# A nanobody interface on a MarR family regulator

The nanobody covers a patch of β-strands and neighbouring helices on a MarR family transcriptional regulator from Alteromonadales, where hydrophobic side chains sit among charged residues and exposed backbone. All structures and outcomes here are computational predictions, with no assay behind them.

Target sequence: MNIKNIHTILNIIIDFKLTTTEISIFQDALLLSQSRNDFSLNRHHLRFKSGEVTQQAISKSISNLEKKGLLIQIGKHGNQIQHKLCEGVFNVQ

Starting nanobody: DVQLVESGGGLVQPGGSLRLSCAASESIIRFNNLAWYRQGPGEQRELVAVITLKGYTDYADSVKGRFTISRDNAKNMVYLLMSNLRPEDTAVYYCNRNWESPWGQGTQVTVSS

Numbering is sequential along each chain, not by an antibody scheme. Every mutation is in the nanobody, and each variant is built on and compared with the working design, the best one so far.

## CDR1 and CDR2 against the target's helices

Asn33Asp/Tyr56Gln is predicted to destabilize the complex severely. In the starting design, Asn33 in CDR1 hydrogen-bonds to the backbone of the target's Glu66, while Tyr56 in CDR2 rests against the target's Phe16, Gly88, Val89 and Val92. Aspartate lacks asparagine's amide donor, and glutamine has no ring to cover that hydrophobic patch. Either could matter, but the variant has no reliable placement from which to read new contacts.

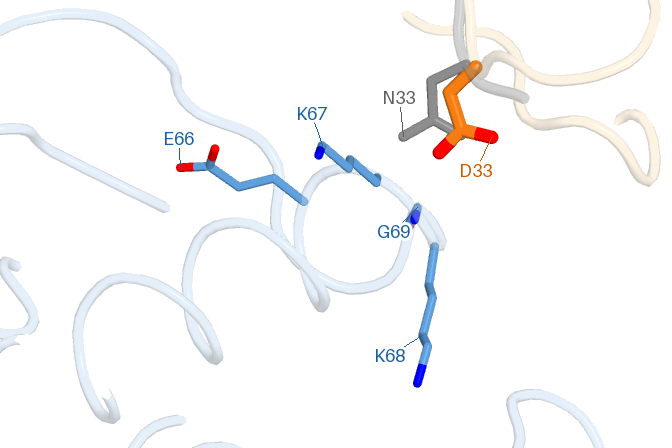
Asn33Asp, overlaid on the earlier pose near target Glu66, Lys67, Lys68 and Gly69, with the old side chain gray, the new one orange and target residues blue. Dashes in these pictures mark polar contacts in a single prediction; some don't hold up in repeat predictions, and the text doesn't count them.

Tyr56Phe/Asp58Glu looks conservative on paper and is predicted to be very harmful. Asp58 in CDR2 forms a salt bridge with the target's Lys84, lies against Cys86 and Glu87, and hydrogen-bonds to the Glu87 backbone despite their like charges. Glutamate's extra methylene may upset that geometry, or the missing tyrosine hydroxyl may matter. No dependable pose emerges to settle it.

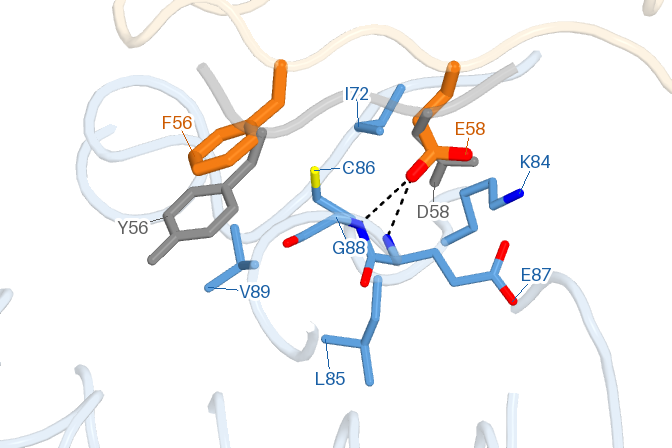
Tyr56Phe/Asp58Glu beside target Ile72 and the stretch from Lys84 to Val89.

For Asn32Ala/Asn33Thr/Trp99Arg, the prediction is strong destabilization. Asn32 originally leans on the target's Lys67, and Trp99 in CDR3 lies along target Gln73, Ile74 and Gly75, with a hydrogen bond to the Gln73 backbone. The variant shortens both CDR1 side chains and trades a broad ring for a flexible cation. Its position on the target becomes uncertain, and no single mutation can be blamed.

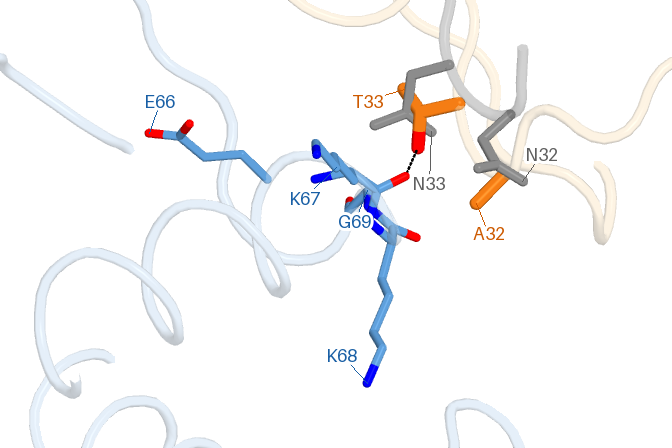
Asn32Ala and Asn33Thr near target Glu66, Lys67, Lys68 and Gly69.

Asn32Asp/Tyr56Trp/Tyr59Asp is predicted to do great harm. It puts acids at position 32, beside the target's Lys67, and at position 59, where tyrosine only grazes the target's Lys84. Those charges look complementary, yet no convincing complex forms in the model. Tryptophan may be too bulky for the Tyr56 site, though the combination leaves that unproven.

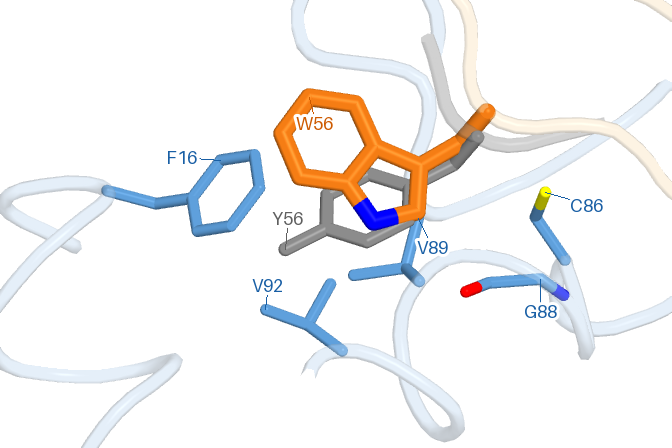
Tyr56Trp with target Phe16, Cys86, Gly88, Val89 and Val92.

With Asn33His/Asp58Ser, the complex is predicted to be far less stable. Histidine can donate a hydrogen bond, but its ring may not fit where Asn33 meets the target's Glu66 backbone. Serine cannot replace Asp58's salt bridge to the target's Lys84. Both explanations are inferences, since the variant cannot be placed with any certainty.

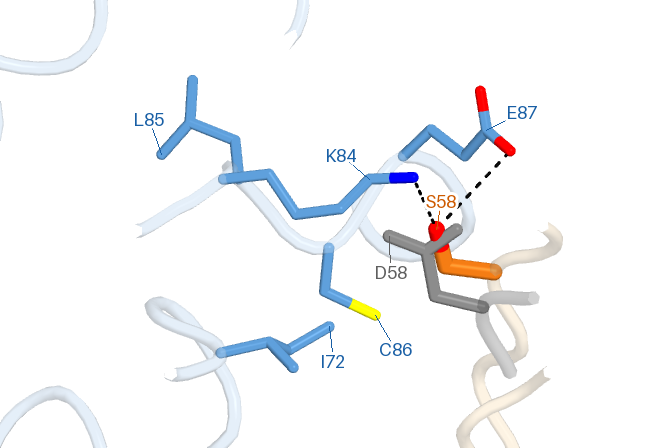
Asp58Ser near target Ile72, Lys84, Cys86 and Glu87.

Tyr56Thr alone is predicted to destabilize the complex heavily, leaving no trustworthy pose. Here the effect belongs to one position. Threonine keeps a hydroxyl but is short and branched, so it probably cannot span the target surface from Phe16 to Val92 as the tyrosine ring does.

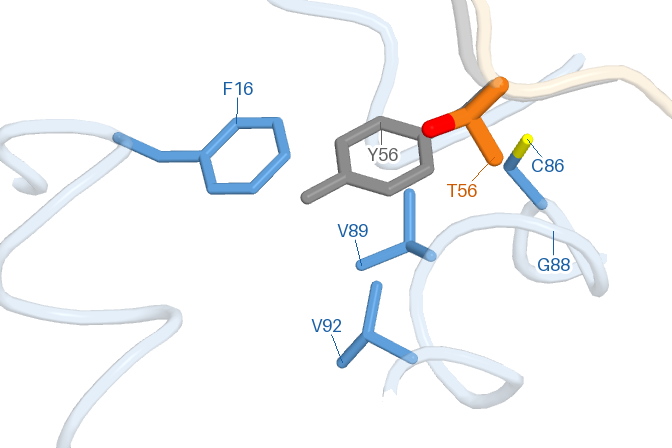
Tyr56Thr, overlaid on the earlier pose, with target Phe16, Gly88, Val89 and Val92.

Asn33Asp by itself is predicted to be highly damaging, and the model again finds no settled arrangement. The two side chains have nearly the same shape, which points to chemistry. The likely cost is replacing a hydrogen-bond donor with a negative charge that faces the backbone carbonyl of the target's Glu66, itself an acidic residue.

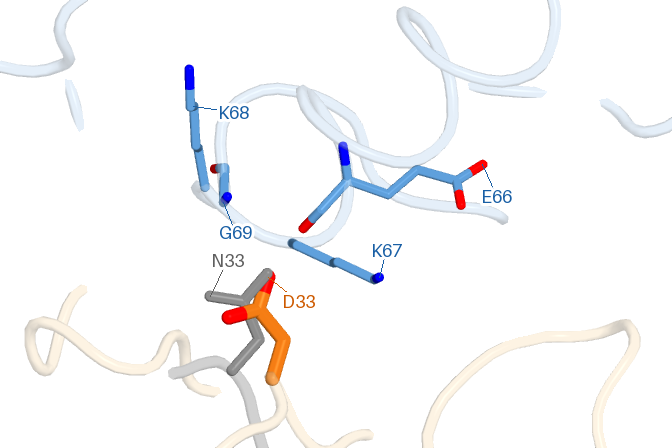
Asn33Asp beside target Glu66, Lys67, Lys68 and Gly69.

Tyr56Thr/Tyr59Phe carries a large predicted loss of stability. Removing the hydroxyl at position 59, on the fringe of the target's Lys84, does not rescue the missing ring at 56, and the pose stays unresolved. Since Tyr56Thr does this alone, little can be learned about Phe59. The starting sequence remains the working design.

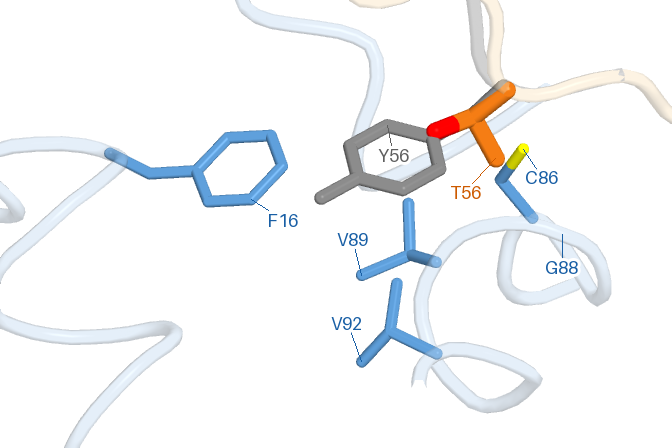
Tyr56Thr, superimposed on the earlier pose, near target Phe16, Cys86, Gly88, Val89 and Val92.

## CDR3 and the CDR2 strand

Thr57Glu/Asn98Leu is predicted to be severely harmful. Thr57 makes a backbone-to-backbone hydrogen bond with the target's Gly88, and Asn98 in CDR3 hydrogen-bonds to the target's Glu66. Glutamate could in principle keep the backbone bond, but it adds negative charge near the target's Glu87, while leucine puts a nonpolar group in a polar spot. Without a credible pose, the two effects cannot be separated.

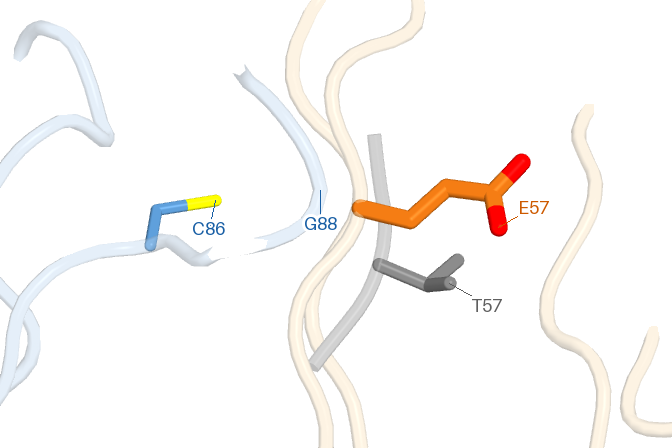
Thr57Glu next to target Cys86 and Gly88.

Asn98Lys is predicted to stabilize the complex, and it becomes the working design. The hydrogen bond to the target's Glu66 disappears, and the longer lysine settles against the target's Gln73. That bond is therefore dispensable, and its loss alone is unlikely to explain the previous variant. A positive charge may suit the neighbourhood of Glu66, but no salt bridge is modelled, so the visible gain is the contact with Gln73.

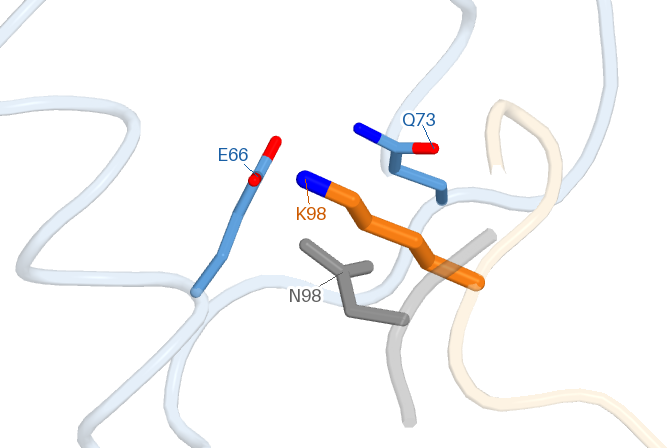
Asn98Lys with target Glu66 and Gln73.

On this new background, Asn33Ile/Asp58Leu is predicted to destabilize the complex sharply. Both replacements are hydrocarbons, unable to supply Asn33's hydrogen bond to the target's Glu66 backbone or Asp58's salt bridge to the target's Lys84. No reliable pose remains, consistent with a need for polar groups at one or both sites.

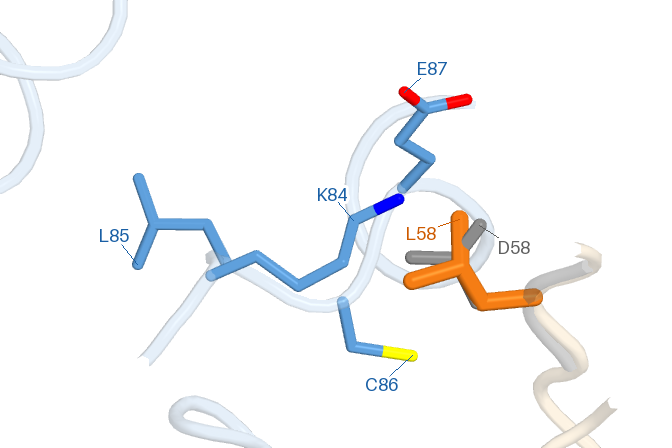
Asp58Leu, overlaid on the earlier pose, beside target Lys84, Leu85, Cys86 and Glu87.

## The CDR2 tip and the interface rim

Thr52Val/Leu53Arg is predicted to be helpful, so both mutations join Lys98 in the working design. Valine, close to threonine in shape, keeps the contact with Gly69 in a target loop. Leu53 had no consistent partner, and Arg53 only brushes the target's Lys67. Elsewhere, the nanobody's Lys54 comes to rest on the target's Phe16, while Asn32 loses its packing and backbone hydrogen bond with Lys67. The benefit may come from a small repositioning of the loops, and this variant cannot assign it to either mutation.

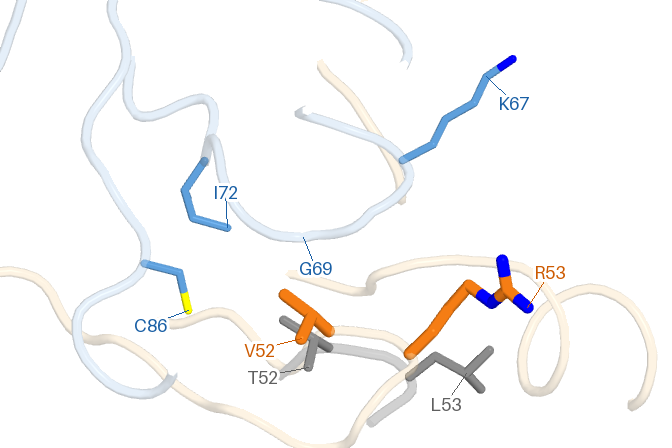
Thr52Val/Leu53Arg near target Lys67, Gly69, Ile72 and Cys86.

Asn32His is predicted to be harmless but brings no clear gain, and it is not kept. Neither the asparagine nor the histidine holds a lasting contact with the target in this background, which probably explains the tolerance.

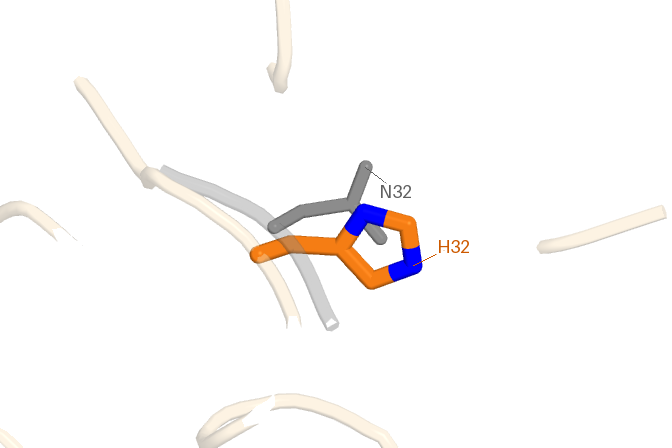
Asn32His, with no target residue close enough to be drawn.

Val52His comes out as strongly destabilizing in the prediction. Histidine still touches the target's Gly69, and it adds both packing against Lys68 and a hydrogen bond to that residue's backbone. The nanobody's Asn32 also recovers its contacts with the target's Lys67. However, Lys54 leaves the target's Phe16, and Asp58 loses its hydrogen bond to the target's Glu87 backbone. The larger ring seems to shift CDR2, buying local contacts at the expense of more valuable ones, so Val52 stays.

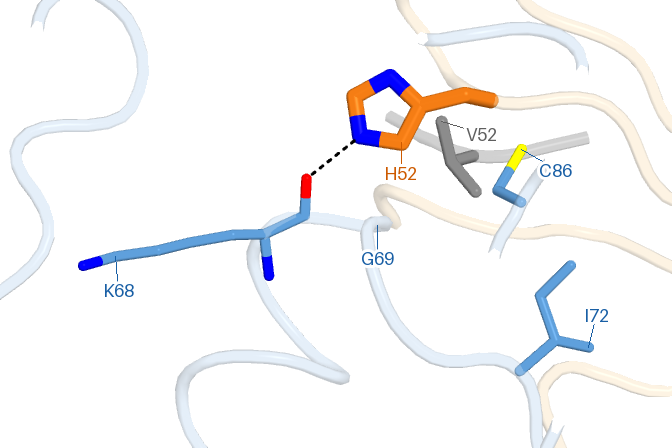
Val52His with target Lys68, Gly69, Ile72 and Cys86.

Phe31Asp/Val52Thr/Ser101Asp is predicted to stabilize the complex and takes over as the working design. The restored Thr52 sits on the target's Gly69 just as valine did, and positions 31 and 101 have no persistent target contact before or after. The only new proximity puts the nanobody's Glu100 near the target's Glu66, a like-charge pairing, so the contacts do not explain the gain. The result does show that valine is not required at 52.

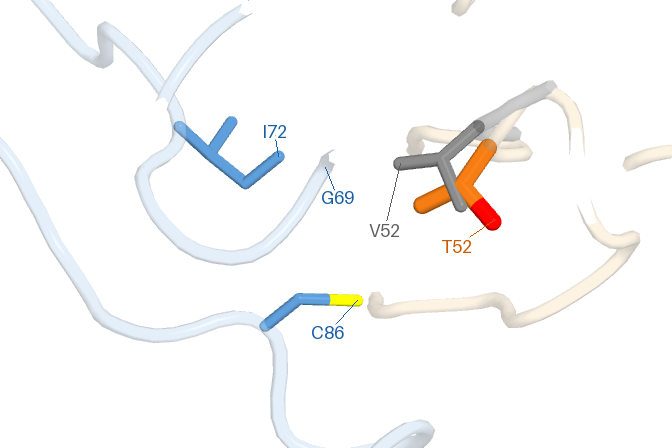
Val52Thr beside target Gly69, Ile72 and Cys86.

Tyr59Leu is predicted to leave stability essentially unchanged, and the working design keeps its tyrosine. Either side chain just skims the target's Lys84. The nanobody's Asp58 gains packing against Lys84, while its Asp61 comes near the like-charged target Glu87. These shifts may offset each other or simply be minor.

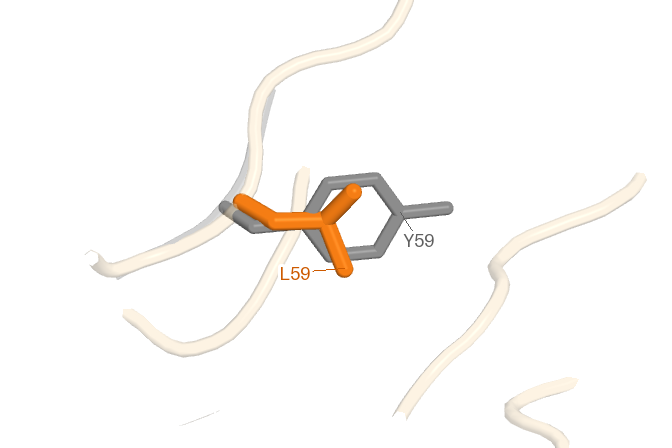
Tyr59Leu, with no target residue near enough to be shown.

## The interface as a whole

The best design overall carries Phe31Asp/Leu53Arg/Asn98Lys/Ser101Asp, with position 52 back to threonine. It is predicted to form a much more stable complex than the starting nanobody, and its interface is modelled with confidence.

Final nanobody: DVQLVESGGGLVQPGGSLRLSCAASESIIRDNNLAWYRQGPGEQRELVAVITRKGYTDYADSVKGRFTISRDNAKNMVYLLMSNLRPEDTAVYYCNRKWEDPWGQGTQVTVSS

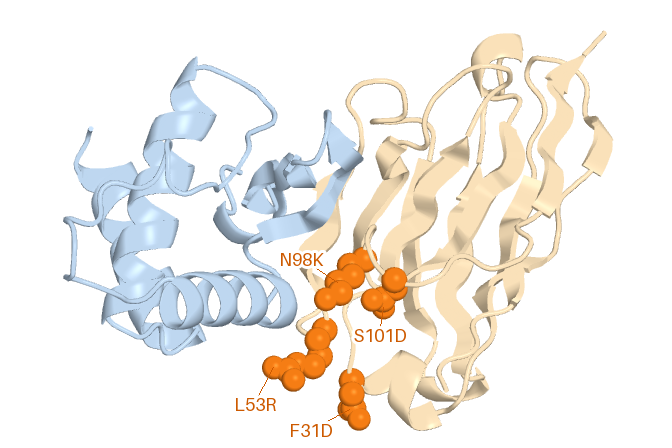
The whole final complex, with the target pale blue, the nanobody pale orange and side chains that differ from the start as orange spheres.

The predictions favor a neutral amide at nanobody position 33, facing the backbone of target Glu66 and Lys67, and tyrosine at 56, covering target Phe16, Gly88 and Val89. Single mutations support both choices. They also favor a compact threonine or valine at 52 against target Gly69, and lysine at 98 against target Gln73.

Asp58 at the target's Lys84, Thr57 at Gly88 and Trp99 along Gln73 to Lys76 look worth preserving, although each was only changed alongside other positions. Around them, the final model has nanobody Leu47 and Val50 on the target's Ile72, Lys54 on Phe16, Lys64 paired with Glu87, and Tyr37 and Glu100 hydrogen-bonded to Gln73.

The predictions argue against an acid at 33, a small side chain at 56 and a bulky one at 52, even when it adds a hydrogen bond. Rim positions 32 and 59 appear more forgiving, and they are safer places to explore than the contacts that hold CDR2 against the target.